# Mutating a minibinder against a DUF4258 domain-containing protein

The target is a DUF4258 domain-containing protein from Ectothiorhodospiraceae.

Target sequence: MTKDGIGHPLGRGDATRLIHELARNADVTRIFSGHARQRMVERQVHADWVDQVLREGHVDQVRQENGSWRYRVVHVDPWGRTAVVTAIPDPLHLVIVTVTRSE

Starting binder: NRLKEIKKELKNKIKVLKKGDFKGALRVVRIAILIKKVIKEGILKEEIKKMLKEIREEFKDKENVVFYIDQMLEVVDKIQ

Backbone model:
């Protein structure tokens, strides 16, 4: 799982800083999984809001699932809490695995 | 020339990479982004790979450099 040069797993703070860097760079490709897209429709979460969570949130959970490391990024606003679960398969791709929202 | 300047910049950024800390991960991302931009400007993937292989040979005794060059070669193959 360290084949990409990233060194998974990252601690929560390091993952936060890396995801902020990835989210702020237009040359990094965001990949929304089919599950994430379905959850975004169900919860009425737009891609722009996901992008803001990735840019400004913090990683509160690091877990290994299905052979890959996942980083849950959370952001709280006056209307609720949004969590975006991500994976980083290589230095140019940021995968949005799922999105949850609670009010 | 332009190719020599690109190779020099890649070499300088890669030769200082250290494995096992978060600064390394950020540097890897930034190098990958640089490579993607150079390819978008019209430099062929094969020219970039040639540069990386030349740097790899120059620093073949430095385990961290060799490791990161091999990672960058894989990244280049994934760039459209």
């Amino acid at each position: 799982m360290t084949k990409d040069g990233i060194g998974h797993p990252l601690g929560r703070g390091d993952a936060t800083r890396l995801i902020h860097e990835l989210a702020r760079n237009a040359d990094v490709t965001r990949i929304f999984s089919g599950h994430a897209r379905q959850r975004m429709v169900e919860r009425q979460v737009h891609a722009d809001w996901v992008d803001q969570v990735l840019r400004e949130g913090h990683v509160d959970q690091v877990r290994q699932e299905n052979g890959s490391w996942r980083y849950r990024v959370v952001h709280v606003d006056p209307w609720g809490r949004t969590a975006v679960v991500t994976a980083i398969p290589d230095p140019l791709h940021l995968v949005i695995v799922t999105v949850t929202r609670s009010e | 020339n332009r190719l020599k300047e690109i190779k020099k910049e890649l070499k300088n950024k890669i030769k200082v990479l250290k494995k096992g800390d978060f600064k390394g991960a950020l540097r890897v991302v930034r190098i990958a982004i640089l490579i993607k931009k150079v390819i978008k400007e019209g430099i062929l993937k094969e020219e970039i790979k040639k540069m990386l292989k030349e740097i790899r040979e120059e620093f073949k005794d430095k385990e961290n450099v060799v490791f990161y060059i091999d990672q960058m070669l894989e990244v280049v193959d994934k760039i459209q």

All structures and outcomes here come from prediction, not from measured binding.

## 1. Lys40Arg/Phe67Tyr/Ile79Ala

Binder Lys40, in helix 2, forms a salt bridge with target Asp27. Phe67, in helix 4, grazes target Thr2 and Gly5, and loop residue Ile79 rests on target Leu92.

The variant is predicted to destabilize the complex and has no reliable pose. Shortening Ile79 may cost hydrophobic contact, but the three effects are entangled.

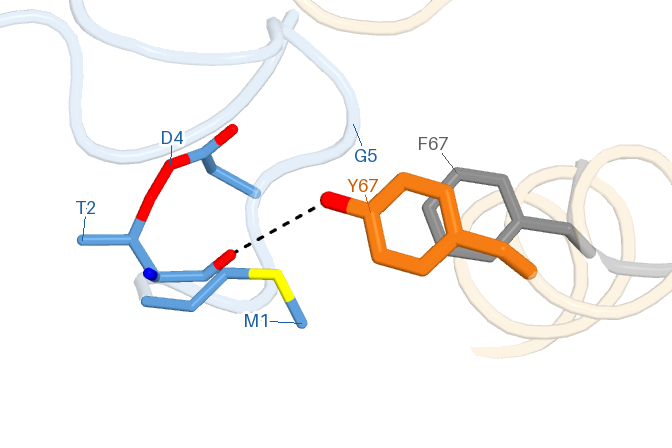
Phe67Tyr near target Met1, Thr2, Asp4 and Gly5, with the old side chain gray, the new orange and the target blue. Dashes in these pictures mark polar contacts in a single prediction; some don't hold up in repeat predictions, and the text doesn't count them.

## 2. Arg30Tyr/Lys36His

In helix 2, Arg30 pairs with target Glu21, while Lys36 hydrogen-bonds to the target's Asp27 backbone and lies against Asp27 and Leu92.

This is expected to be a much weaker binder, with uncertain placement. Removing two long, positive side chains beside acidic residues is a plausible cause.

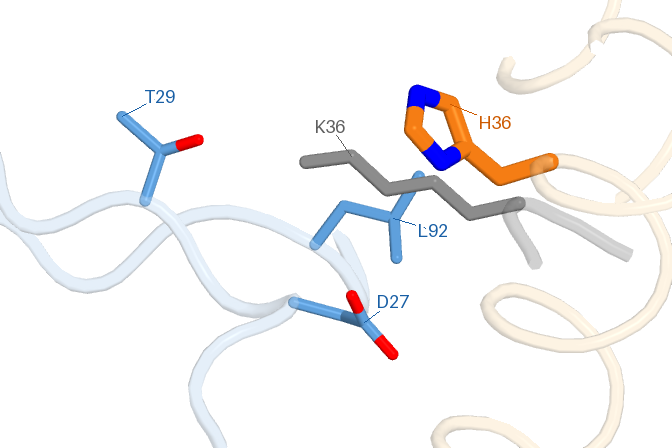
Lys36His with target Asp27, Thr29 and Leu92.

## 3. Lys40Arg

The binder's salt-bridge partner for target Asp27 now changes alone.

Predicted stability is essentially unchanged, and the starting design remains the template. Arginine keeps the bridge, so either positive residue seems to serve. Suspicion in variant 1 shifts to the other two mutations.

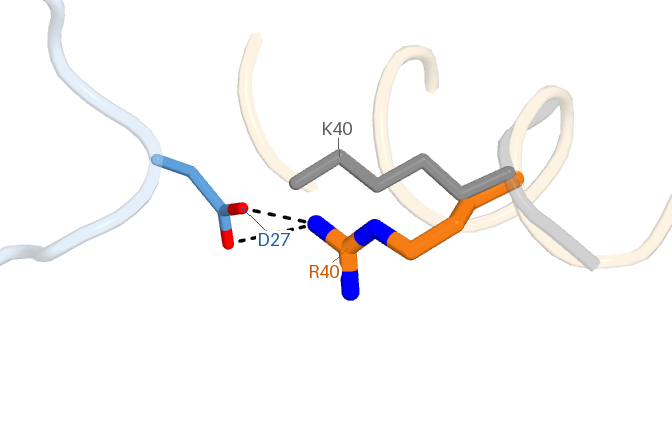
Lys40Arg with target Asp27.

## 4. Val28Ala/Ala32Leu

On helix 2, binder Val28 touches target Pro91, and Ala32 touches target Leu92.

Together the mutations are predicted to destabilize the complex. No dependable pose emerges to show whether the smaller or the larger side chain is responsible.

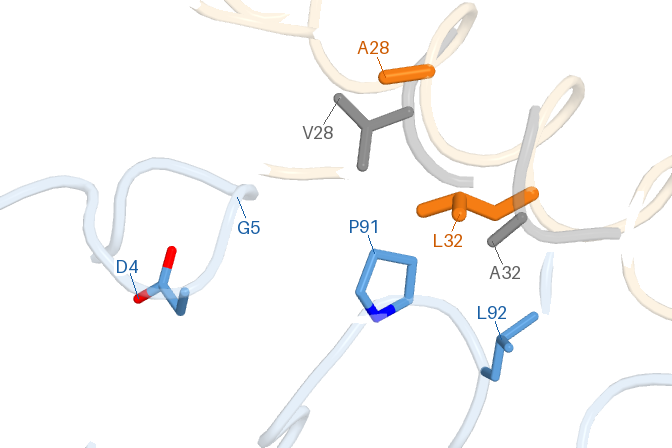
Val28Ala/Ala32Leu near target Asp4, Gly5, Pro91 and Leu92.

## 5. Ala32Leu/Gln71Glu

Ala32 faces target Leu92. Gln71, in helix 4, contacts target Lys3 and hydrogen-bonds to the backbone of target Asp4.

A much weaker binder is expected, and its position is unresolved. Glutamate cannot donate a hydrogen bond as glutamine can, and may repel Asp4, though Leu32 could also contribute.

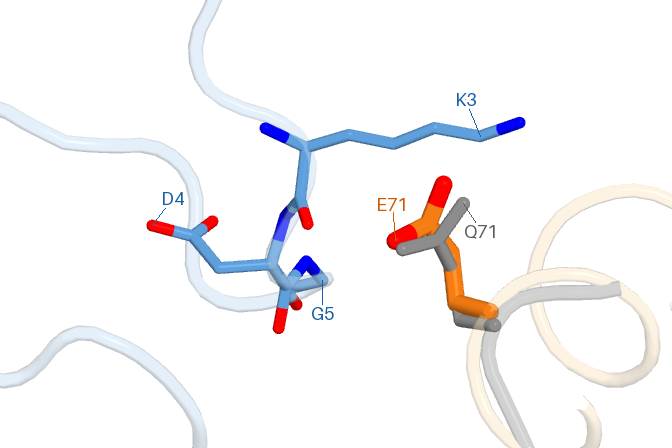
Gln71Glu with target Lys3, Asp4 and Gly5.

## 6. Ala25Leu/Lys37Arg

In helix 2, Ala25 meets target Ile6 and Lys37 leans on target Asp27.

The pair is predicted to stabilize the complex and becomes the template. Leu25 keeps the Ile6 contact, perhaps burying more hydrophobic surface, while Arg37 only brushes Asp27. Binder Lys36 gains a hydrogen bond to target Thr29, although binder Val28 loses target Pro91 and some other contacts lapse. Neither mutation is tested alone.

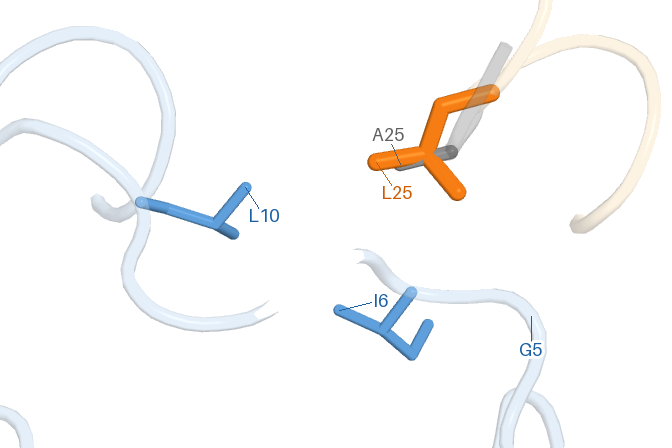
Ala25Leu with target Gly5, Ile6 and Leu10.

## 7. Arg27Asn/Ile33Arg/Arg37Lys

Along helix 2, binder Arg27 has no lasting target contact, Ile33 sits against target Asn25 and Val28, and Arg37 skims target Asp27.

The variant is expected to be a far weaker binder and lacks a credible pose. Placing a charge against target Val28 is a likely, though unisolated, cause.

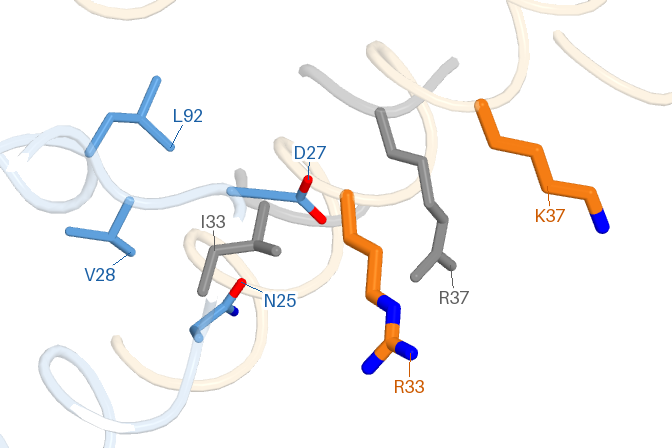
Ile33Arg/Arg37Lys with target Asn25, Asp27, Val28 and Leu92.

## 8. Leu26Phe/Ala32Trp/Lys36Asn

Binder Leu26 contacts the target helix at Leu18 and Glu21, and Ala32 meets target Leu92. Lys36 touches Leu92 too, and hydrogen-bonds to target Asp27 and Thr29.

The prediction is a strongly destabilized complex, with no settled arrangement. Asparagine may be too short to keep the lysine's bonds, and the new rings may crowd the interface.

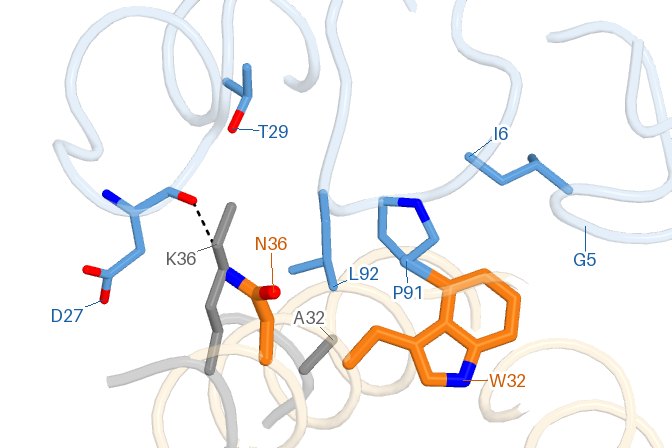
Lys36Asn/Ala32Trp near target Gly5, Ile6, Asp27, Thr29, Pro91 and Leu92.

## 9. Val29Gly/Glu74Gln

Val29, in helix 2, presses on target Pro91, whereas Glu74, in helix 4, hardly reaches target Lys3.

This variant is expected to be a much weaker binder and cannot be placed confidently. Glycine removes a hydrophobic side chain and tends to loosen helices, making it the likelier culprit.

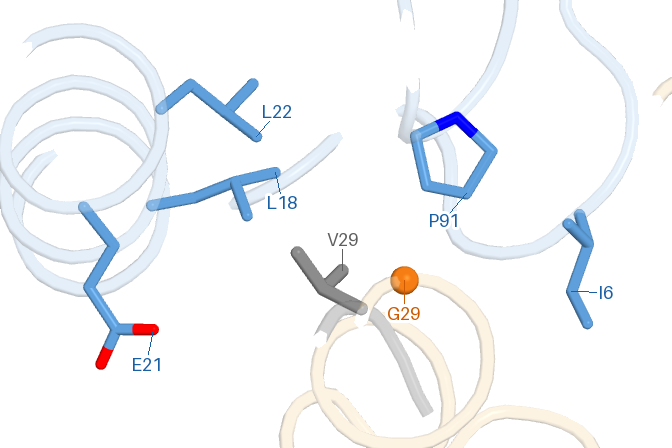
Val29Gly amid target Ile6, Leu18, Glu21, Leu22 and Pro91.

## 10. Ala32Phe/Ile33Tyr

These binder neighbors touch target Leu92 (Ala32) and target Asn25 and Val28 (Ile33).

The mutations are predicted to destabilize the complex greatly, leaving the pose uncertain. Two adjacent large rings may keep helix 2 from seating.

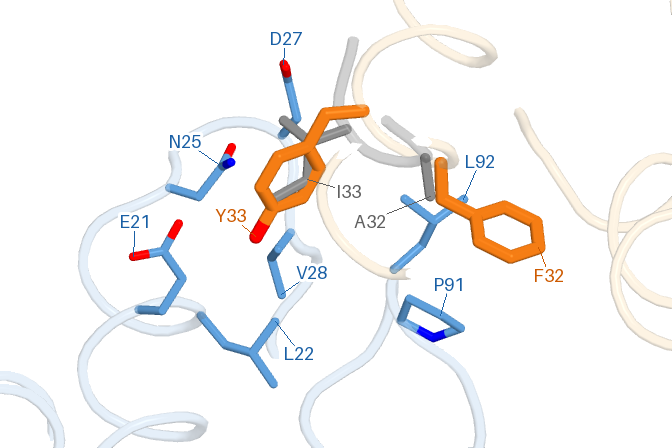
Ala32Phe/Ile33Tyr near target Asn25, Val28, Pro91 and Leu92.

## 11. Ala32His/Arg37Lys/Lys40Arg

Binder Ala32 contacts target Leu92, while Arg37 grazes target Asp27 and Lys40 forms a salt bridge with it.

A much stronger binder is expected, and it becomes the template. His32 spans target Pro91 and Leu92, while positions 37 and 40 keep their roles. In helix 4, Gln71 gains packing against target Asp4, and Val75 against target Asp90. Histidine's compact, polar ring may suit this loop, but the gain belongs to the combination.

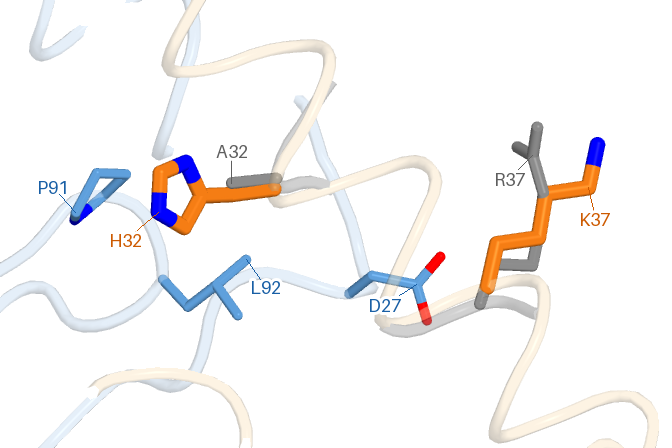
Ala32His/Arg37Lys with target Asp27, Pro91 and Leu92.

## 12. Val28Ala

In this template, binder Val28 makes no consistent contact with the target.

Trimming it is predicted to stabilize the complex, and the variant is the new template. Ala28 also stays clear of the target. Binder Arg30 adds packing against target Glu21, and Leu25 loses target Leu10. The contacts do not explain the gain, though alanine's preference for helices may help. The result hints that Leu32 was the problem in variant 4, albeit on a different template.

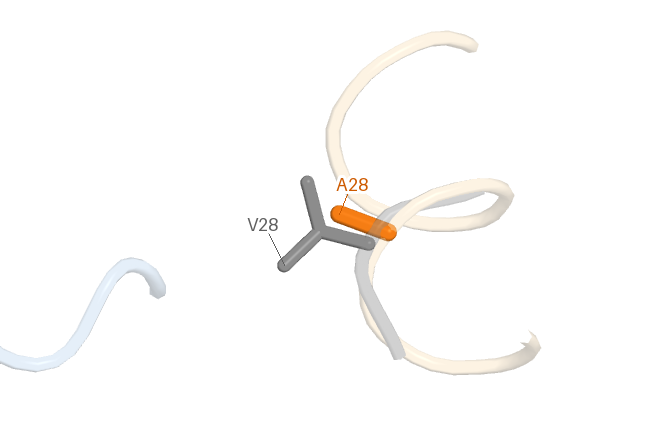
Val28Ala, with no target residue close enough to draw.

## 13. Phe22Val

Phe22, in helix 2, lies across Asp14, Arg17 and Leu18 of the target helix.

With valine, the design is expected to be a weaker binder. Val22 retains Asp14 and Arg17 but misses Leu18. Binder Leu26 picks up Leu18 as Val29 loses it, and Gln71 loses a hydrogen bond to target Gly5. The smaller side chain probably covers this surface less well.

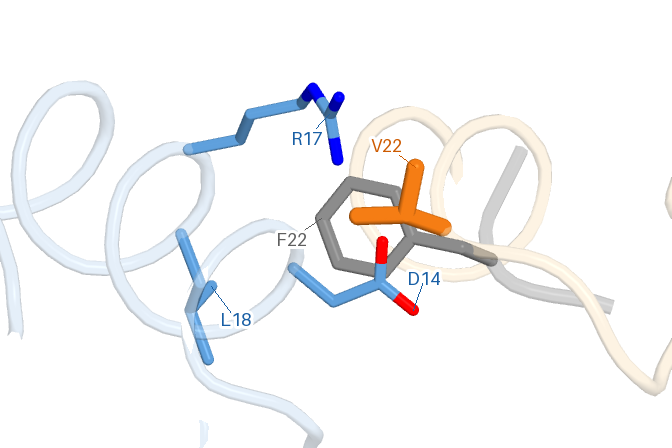
Phe22Val with target Asp14, Arg17 and Leu18.

## 14. Phe22Asp

The template's Phe22, resting on target Asp14, Arg17 and Leu18, now gives way to an acid.

This is predicted to destabilize the complex severely, and no trustworthy pose remains. Although aspartate might pair with Arg17, the lost packing and repulsion from Asp14 probably outweigh that.

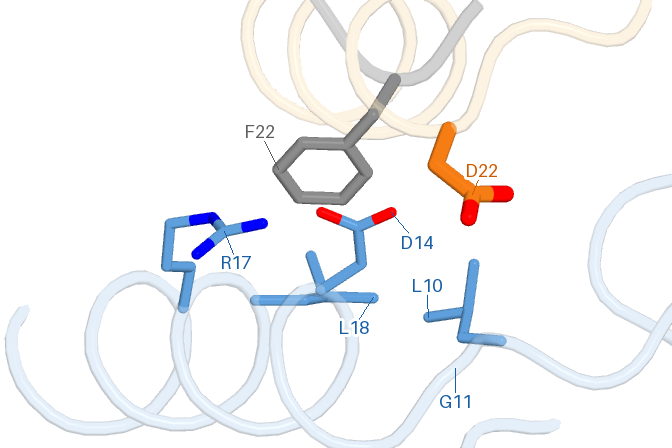
Phe22Asp near target Leu10, Gly11, Asp14, Arg17 and Leu18.

## 15. Ile33Thr/Tyr68Phe

Binder Ile33 touches target Asn25 and Val28. Tyr68, in helix 4, has no regular target partner in this template.

The variant is expected to be a far weaker binder, with its placement in doubt. Smaller, more polar threonine may fill the site poorly, though an effect of Phe68 cannot be excluded.

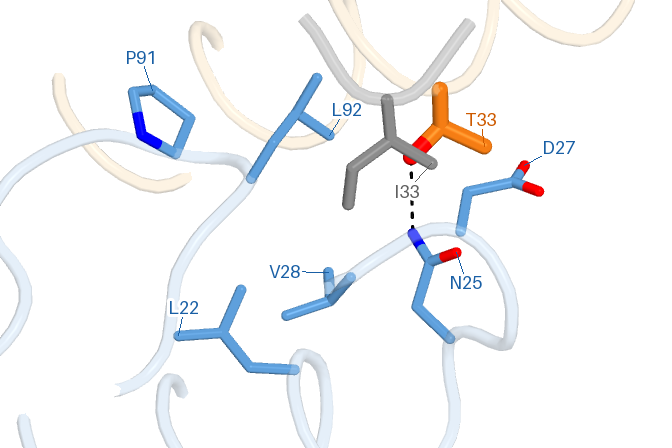
Ile33Thr near target Leu22, Asn25, Asp27, Val28, Pro91 and Leu92.

## 16. Ile33Trp

Binder Ile33, against target Asn25 and Val28, changes on its own.

Tryptophan is predicted to destabilize the complex greatly. The binder shifts, with Trp33 contacting target Glu21, Leu22 and Asn25 and hydrogen-bonding to the Pro91 backbone. Binder Arg30 loses its packing on Glu21, and Lys36 its bond to target Thr29. The bulky ring apparently makes its contacts at the expense of the wider fit.

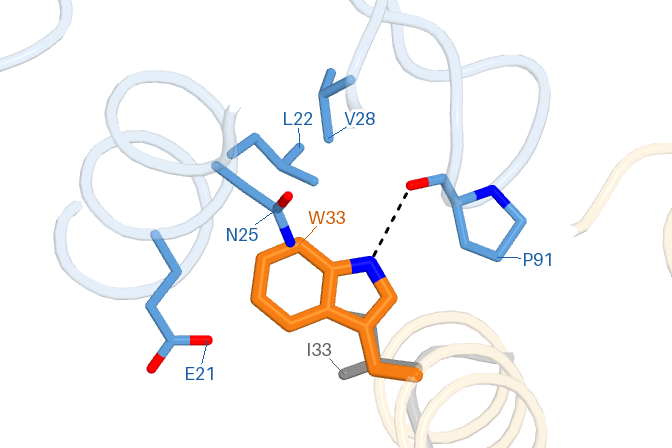
Ile33Trp with target Glu21, Leu22, Asn25, Val28 and Pro91, the old binder overlaid on the new pose.

## What the target wants from a binder

The best design is variant 12, carrying Ala25Leu/Val28Ala/Ala32His/Lys40Arg. It has a confidently modelled interface and is expected to be a much stronger binder than the start.

Final binder: NRLKEIKKELKNKIKVLKKGDFKGLLRAVRIHILIKKVIREGILKEEIKKMLKEIREEFKDKENVVFYIDQMLEVVDKIQ

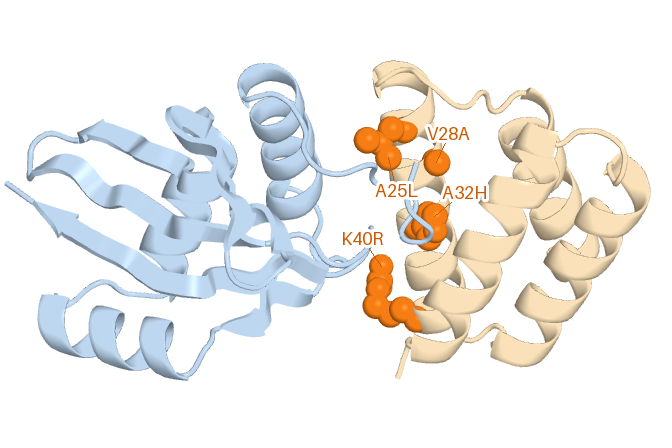
The final complex, with the target pale blue, the binder pale orange and mutated side chains as orange spheres.

The predictions favor a largely hydrophobic face on binder helix 2: a broad ring at 22 over target Asp14, Arg17 and Leu18, leucine at 25 against Ile6, valine at 29 between Leu18 and Pro91, and isoleucine at 33 against Asn25 and Val28. Binder position 32 does best in combinations with histidine on target Pro91 and Leu92, and position 28 prefers alanine to valine.

Long, positive side chains meet the target's acids: Arg30 at Glu21, Lys36 and either lysine or arginine at 40 at Asp27, and the untested Lys78 at Asp90. Binder Gln71 hydrogen-bonds to the target's N-terminal backbone, while Val75 and Ile79 cover target Leu92.

The clearest things to avoid are valine or aspartate at binder position 22 and tryptophan at 33. Other replacements at 33, glycine at 29, shorter residues at 36, and leucine, phenylalanine or tryptophan at 32 also look unfavorable, but appear only alongside other mutations.